Client: The target is an SMI1/KNR4 family protein from Pseudomonas. Its site is a largely acidic surface of loops, strands and helix, with some exposed nonpolar side chains.

Target sequence: MSINHRKGVTDIEISALEKDLKISLPSDYKDFLKTTNGLNVTDPDYFDIPFKKIDCGYIAFDSLFPTNDRSEVYDIESFNHEFIDELDFIESDKIAIGEDGGGNPYVLLIKKDIAGVYYWDRTHLHAENSTEADIKEVGESGDLYQIATSFNEFLTILAPYINKTKNS

Starting 66-residue minibinder: SLEQLKRAKSYFENIKNAYEEFADYVKQAEASGEDKEKLAKKLEGFYKNFQLSSKKFQKAIELALQ

Co-folded model of the target and the binder:
Amino acid sequence: MSINHRKGVTDIEISALEKDLKISLPSDYKDFLKTTNGLNVTDPDYFDIPFKKIDCGYIAFDSLFPTNDRSEVYDIESFNHEFIDELDFIESDKIAIGEDGGGNPYVLLIKKDIAGVYYWDRTHLHAENSTEADIKEVGESGDLYQIATSFNEFLTILAPYINKTKNS
Amino acid sequence: SLEQLKRAKSYFENIKNAYEEFADYVKQAEASGEDKEKLAKKLEGFYKNFQLSSKKFQKAIELALQ
């Protein structure tokens, strides 16, 4: 397993992203983008982490999206333009920051009482029998399951697996 | 480039895996007499996964041809 890192972005590029999404991003997520503009897992394209809120007890992690990167299938802007309005029922500024490789995003919610990173079971394939949803769907949008209370906490959860799963 | 061809191969393997998961679910649903509303929701989920995986494969091929 390998982790692809990208050159960090500038404050100007962060401001352009915030203007495009019409939100103010948390400082820890902005610091990440300025250090590493996204990352993705290769060989294999994902790793599993323990997560007891869903049926199988694991969630996959594939990538954190880069901003403004036309060499990728999805960057932050294109993914959010296509999908984030499916969560318009949630009264928070929100941003899809990455995905599991199977069509389910990781979403950062910004409003203080619900702030954090959530696994969005958009496909309905991973939590059919779960009663642990932190934010229940409206219609068929998909339930959200909180995994971290901040972006930096999410990075801390990922760190052992990034280091552990290399060289499989 | 070779790296982009490796990405395309990986996305194709994801499409294959999505199909295999779908096929396994259909077998289970036939065996258990799955409720039609639950079946429709699961099929929609597999479709969402397949669409995204296919877009990734197509883009990887386009990048490899440049």
């Amino acid at each position: 397993m390998s982790i692809n890192h990208r050159k960090g972005v500038t404050d100007i590029e962060i401001s352009a992203l915030e203007k495009d999404l019409k939100i103010s991003l948390p400082s820890d997520y902005k610091d990440f983008l300025k250090t590493t503009n996204g990352l993705n897992v290769t060989d294999p394209d994902y790793f599993d982490i323990p997560f007891k809120k869903i049926d199988c007890g694991y969630i996959a992690f594939d990538s954190l999206f880069p901003t403004n990167d036309r060499s990728e299938v999805y960057d932050i802007e294109s993914f959010n333009h296509e999908f984030i309005d499916e969560l318009d029922f949630i009264e928070s500024d929100k941003i899809a920051i990455g995905e599991d490789g199977g069509g389910n995003p990781y979403v950062l919610l910004i409003k203080k009482d619900i702030a954090g990173v959530y696994y969005w079971d958009r496909t309905h394939l991973h939590a059919e029998n779960s009663t642990e949803a932190d934010i229940k769907e409206v219609g068929e949008s998909g339930d959200l399951y909180q995994i971290a209370t901040s972006f930096n906490e999410f990075l801390t959860i990922l760190a052992p697996y990034i280091n552990k799963t290399k060289n499989s | 480039s070779l790296e982009q061809l490796k990405r395309a191969k990986s996305y194709f393997e994801n499409i294959k895996n999505a199909y295999e998961e779908f096929a396994d679910y259909v077998k289970q649903a036939e065996a258990s007499g799955e409720d039609k509303e639950k079946l429709a929701k699961k099929l929609e989920g597999f479709y969402k996964n397949f669409q995204l995986s296919s877009k990734k494969f197509q883009k990887a091929i386009e990048l490899a041809l440049q």

Consultant: Every structure and outcome here is a prediction, with nothing measured at the bench. Each design is compared with the parent, meaning the best design so far.

Client: What happens with aspartate in place of the binder's Lys56, which rests against target Val73 and forms a salt bridge with Glu99?

Consultant: It scores below the parent and cannot be placed reliably on the target. Reversing the charge probably turns attraction to Glu99 into repulsion.

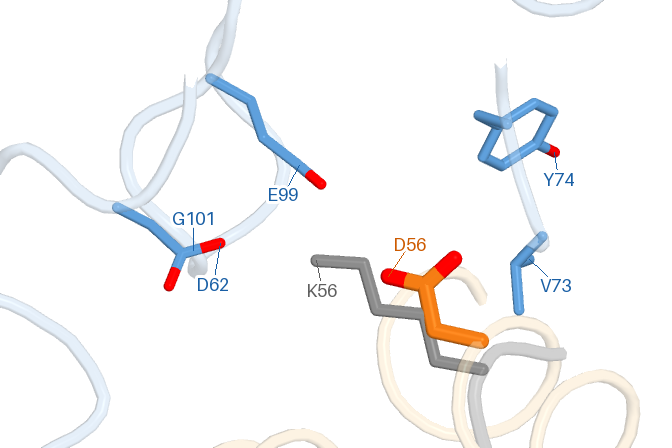
Aspartate in place of Lys56 is shown near target Val73 and Glu99, with the old side chain gray, the new one orange and target residues blue. These views use one predicted model apiece and draw its polar contacts as dashes; the text counts only contacts that most of the models share.

Client: And glutamate in place of Lys9, a first-helix residue with no lasting target contact?

Consultant: The design is about level with the parent, which stays. Glutamate makes no lasting contact either, which may be why the charge matters little.

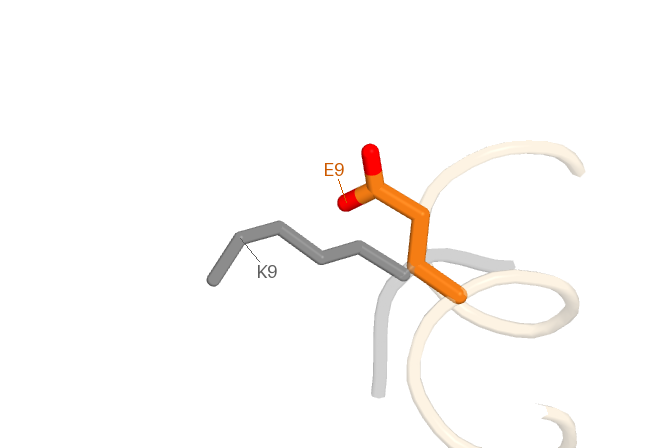
Glutamate in place of Lys9, with no target residue close enough to draw.

Client: What about glutamate in place of Asn14, proline in place of Ala29 and arginine in place of Leu52? Asn14 grazes target Asp45, Ala29 is off the interface, and Leu52 lies against target Tyr74 and Gly103.

Consultant: That scores below the parent, and no dependable pose emerges. Proline could disrupt the first helix, arginine could spoil nonpolar packing, and glutamate could repel Asp45, but their effects cannot be separated.

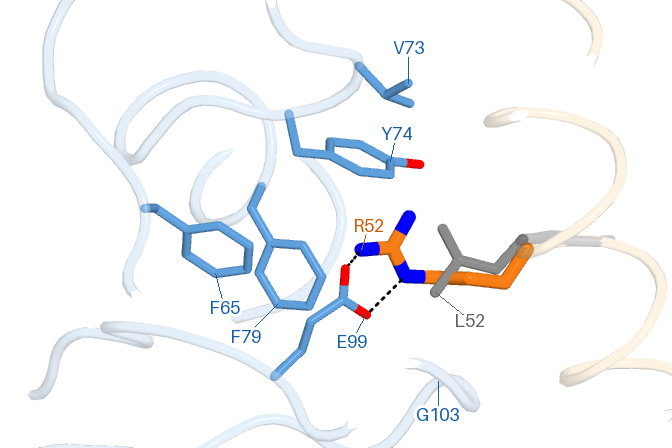
Arginine in place of Leu52, near target Tyr74, Phe79 and Gly103.

Client: Take arginine in place of Lys42, methionine in place of Gly45 and valine in place of Leu63, all in the second helix. Lys42 meets target Leu125 and pairs with Glu128, Gly45 skims target Thr123 and Leu125, and Leu63 just reaches target Ser71.

Consultant: Together they score below the parent, leaving the binder's position uncertain. Methionine may need room that glycine does not, though any of these edits could contribute.

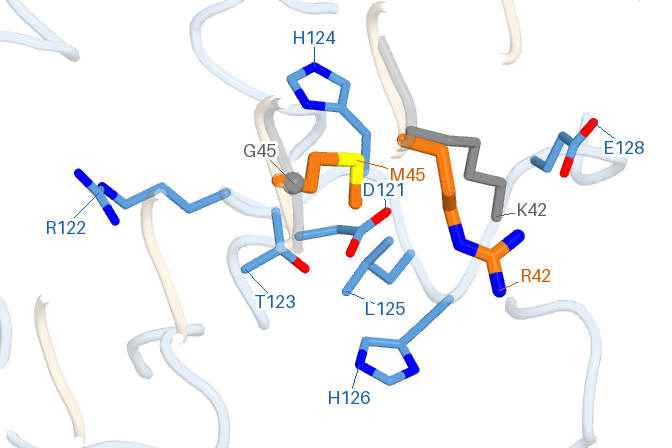
Arginine in place of Lys42 and methionine in place of Gly45, overlaid on the parent's pose near target Thr123, Leu125 and Glu128.

Client: How about tryptophan in place of Phe46, which leans on target Leu125, with arginine in place of Ser53, which has no steady partner?

Consultant: This design scores above the parent, and both edits carry forward. Trp46 keeps the Leu125 contact, while Arg53 brushes target Gly101 and Gly102. The binder's Asn14 gains a hydrogen bond to target Asp45, and its Lys42 and Asn49 bond to the target backbone at His124 and Gly102, respectively. Its Lys48 stops packing against target Arg122. A larger ring and extra positive charge could each suit this surface, but neither is isolated.

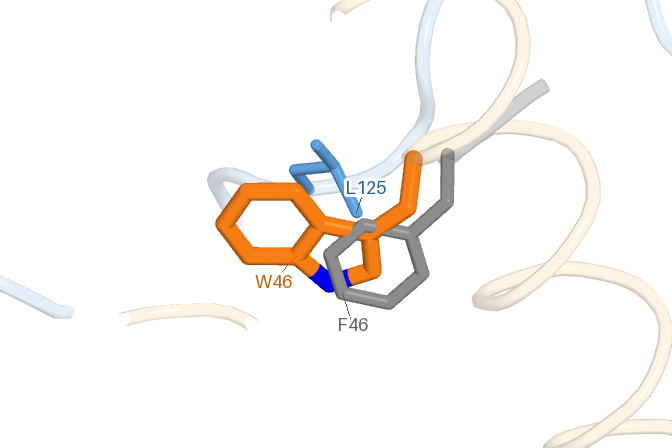
Tryptophan in place of Phe46, beside target Leu125.

Client: What does alanine in place of Gly45 do alone? The glycine still skims target Thr123 and Leu125.

Consultant: It scores far below the parent, with no trustworthy pose. The helix probably passes so close to that target loop that even a methyl group is too much.

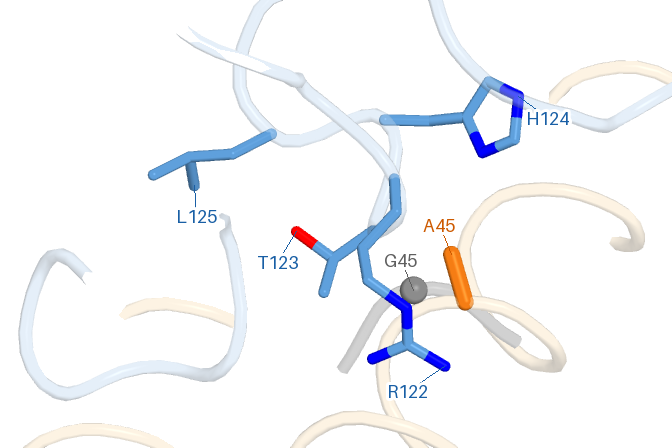
Alanine in place of Gly45, beside target Thr123, His124 and Leu125.

Client: And lysine in place of Tyr11, which lightly touches target Asp45 from the first helix?

Consultant: Scoring above the parent, it takes over that role. Lys11 settles against Asp45 and forms a salt bridge. That pairing appears to outweigh a lost bridge between the binder's Arg7 and target Glu72.

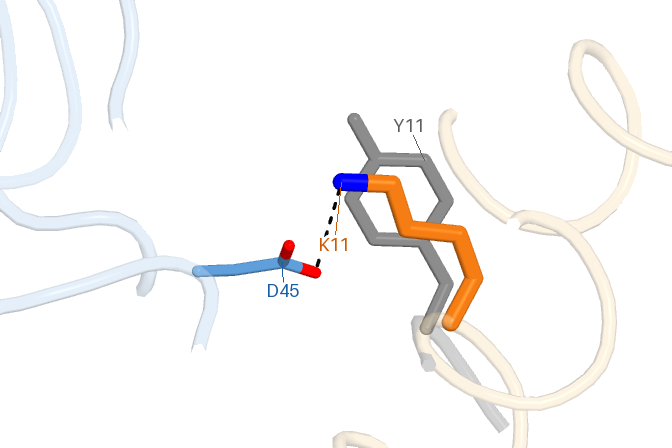
Lysine in place of Tyr11, beside target Asp45.

Client: Consider phenylalanine in place of Lys56 and lysine in place of the binder's Glu62. Lys56 now bridges to target Asp62 and Glu99, while Glu62 has no regular contact.

Consultant: The pair scores far below the parent. Phe56 lies against target Val73, Tyr74, Phe79, Glu99 and Gly103. The binder's Lys11 gains a bridge to target Asp62, but its Asn14 trades target Asp45 for the Gly101 backbone, and its Lys41 leaves target His124. The lost Lys56 bridges may cost more than the ring repays, although Lys62 could also matter.

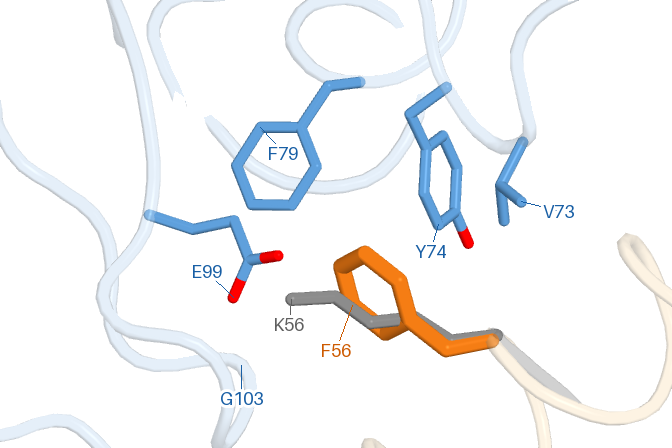
Phenylalanine in place of Lys56 near target Tyr74, Phe79 and Glu99, with the old binder overlaid on the new pose.

Client: What about isoleucine in place of Asn14, valine in place of Lys41 and phenylalanine in place of Lys56? Asn14 hydrogen-bonds to target Asp45, Lys41 meets target His124 and pairs with Glu137, and Lys56 has the same bridges.

Consultant: The result scores far below the parent. The binder shifts, with Ile14 against target Gly101 and Gly102, Val41 scarcely reaching target Glu140, and Phe56 against target Tyr74, Phe79, Glu99 and Gly103. Its Asn49 loses the bond to target Gly102. Giving up several polar interactions at once is a plausible cause.

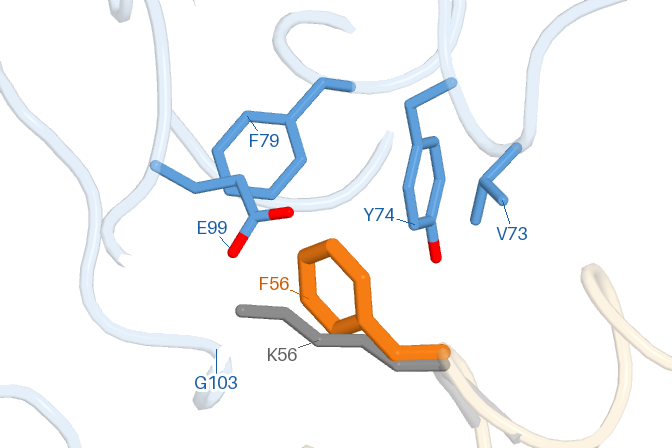
Phenylalanine in place of Lys56 near target Tyr74, Glu99 and Gly103, with the old binder superimposed on the new pose.

Client: And aspartate in place of Asn14, the hydrogen-bond partner of target Asp45?

Consultant: It roughly ties with the parent and is not kept. Asp14 sits against Asp45 despite their like charges, which suggests the hydrogen bond contributes little.

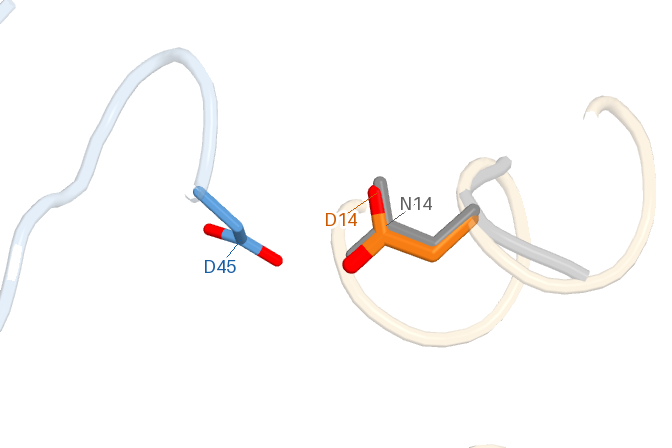
Aspartate in place of Asn14, beside target Asp45.

Client: Suppose we have alanine in place of Ile15, valine in place of Lys41 and phenylalanine in place of Lys56. Ile15 has no steady contact, Lys41 meets target His124 and Glu137, and Lys56 pairs with target Asp62 and Glu99.

Consultant: This scores far above the parent, and all three edits carry forward. In a shifted pose, Val41 rests on target His124, and Phe56 nestles among target Val73, Tyr74, Ser78 and Phe79. The binder's Lys11 bridges to target Asp62 and lies along Tyr74, while its Gln4 reaches target Glu72. Its Glu34 no longer sits near the like-charged target Glu128, although Asn14 loses its hydrogen bond and Lys42 some packing.

The earlier design with Val41 and Phe56 differs only at binder positions 14 and 15, so introducing Ala15, retaining Asn14, or both make the difference. They may let the helices settle with the ring clear of target Glu99.

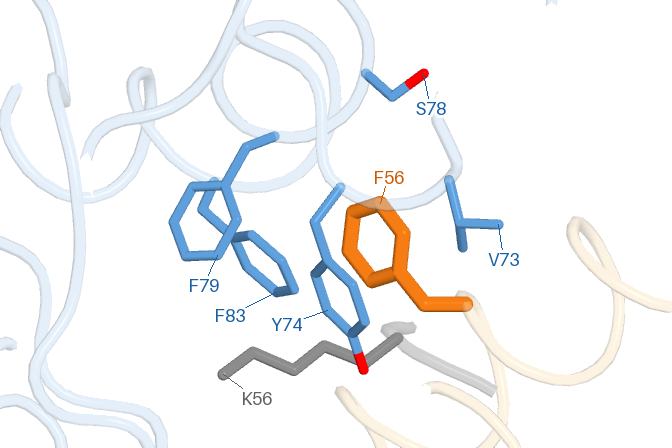
Phenylalanine in place of Lys56 near target Val73, Tyr74, Ser78 and Phe79, with the old binder overlaid on the new pose.

Client: What follows from aspartate in place of Lys11, given its bridge to target Asp62 and contact with Tyr74?

Consultant: The design scores far below the parent. Asp11 sits near target Asp45, and packing disappears between binder Gln4 and target Glu72, and between binder Arg53 and target Tyr74. An acid is probably repelled by this acidic patch.

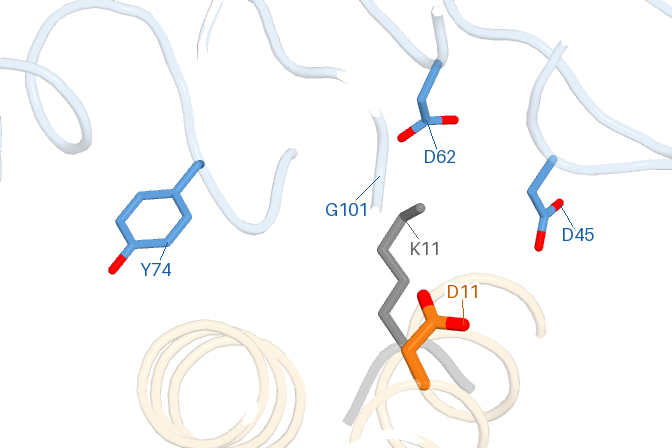
Aspartate in place of Lys11, near target Asp45, Asp62 and Tyr74.

Client: How does threonine in place of Gly45 fare? The glycine remains in faint contact with target Thr123 and Leu125.

Consultant: It scores far below the parent and has no convincing placement. Crowding would explain this along with the alanine and methionine designs.

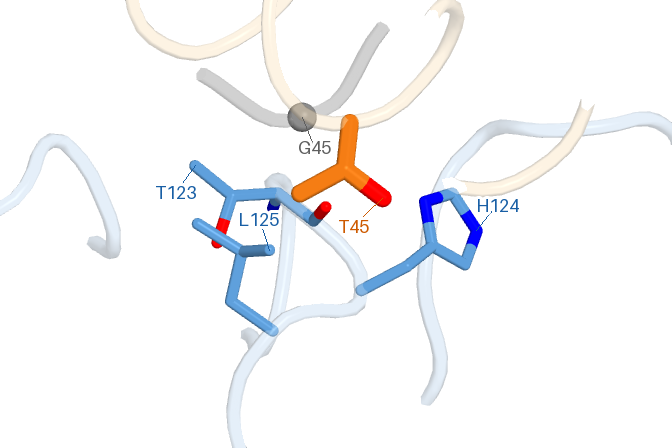
Threonine in place of Gly45, overlaid on the parent's pose near target Thr123, His124 and Leu125.

Client: And arginine in place of Lys48? The lysine lies along target Arg122 and Thr123, hydrogen-bonding to the backbones of Arg122 and Glu140.

Consultant: Despite keeping the charge, it scores far below the parent, and its pose is unresolved. Arginine's broad, flat tip may not fit where lysine's compact amino group reaches the backbone oxygens.

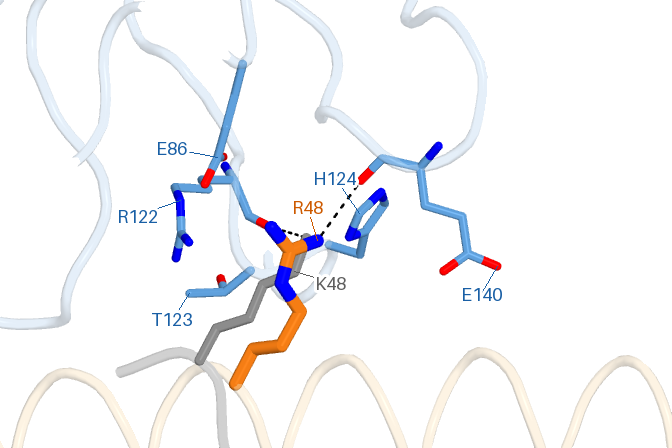
Arginine in place of Lys48, near target Arg122, Thr123 and Glu140.

Client: What about proline in place of Arg7, threonine in place of Leu52 and phenylalanine in place of Gln66? Arg7 touches target Asn40 and pairs with Asp62, Leu52 now meets target Phe79 and Phe83, and Gln66 ends the chain without a steady partner.

Consultant: That combination scores far below the parent, with no reliable pose. Proline removes a charge and may distort the helix, while threonine offers the aromatic rings less nonpolar surface. No single edit can be blamed.

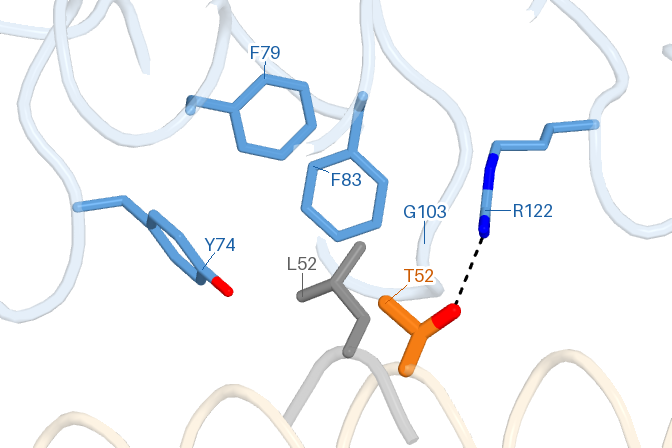
Threonine in place of Leu52, near target Tyr74, Phe79 and Phe83.

Client: And glutamine in place of Glu3, a first-helix residue with no persistent target contact?

Consultant: It scores far below the parent. Gln3 also stays off the target. The binder's Arg53 gains packing against target Gly101 but loses its hydrogen bond to Tyr74, while Gln4 and Lys11 stop packing against target Glu72 and Tyr74, respectively. The contacts do not explain why this edit has so large an effect.

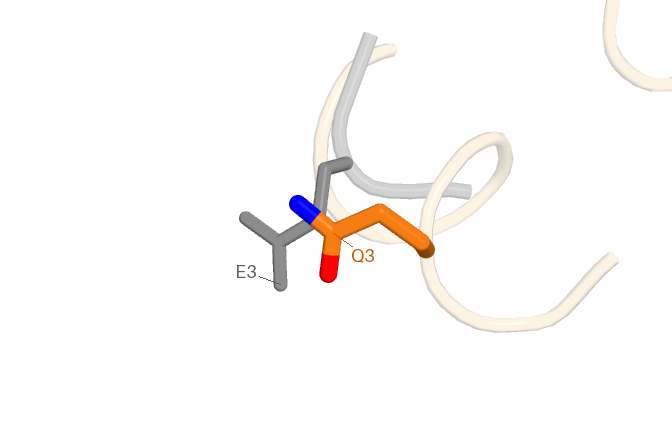
Glutamine in place of Glu3, with no target residue close enough to draw.

Client: Which design comes out best overall?

Consultant: The one carrying Lys11, Ala15, Val41, Trp46, Arg53 and Phe56. It scores far above the starting design, and its interface is predicted with confidence.

Its sequence: SLEQLKRAKSKFENAKNAYEEFADYVKQAEASGEDKEKLAVKLEGWYKNFQLRSKFFQKAIELALQ

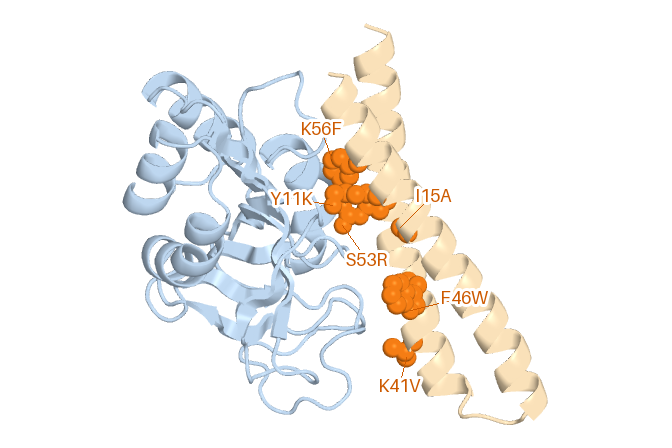
The whole final complex, with the target pale blue, the binder pale orange and side chains that differ from the start as orange spheres.

Client: So what does this target want from a binder?

Consultant: The predictions favor nonpolar packing along the second helix: Leu52 against target Phe79 and Phe83, Phe56 among target Val73, Tyr74 and Phe79, and Val41 and Trp46 on target His124 and Leu125. Phe56 depends on context, scoring well only in the design that also has Ala15 and Val41.

Around that core they favor positive side chains: Arg7 and Lys11 for target Asp62, Lys38 and Lys42 for target Glu128, Arg53 for target Glu99, Lys55 for target Glu82, and Lys59 for target Asp75. Of these, only Lys11 is supported by single edits. They also favor keeping the binder's Gly45, Lys48 and, for unclear reasons, Glu3. For predicted binding, avoid an acid at binder position 11, added bulk at 45 and arginine at 48.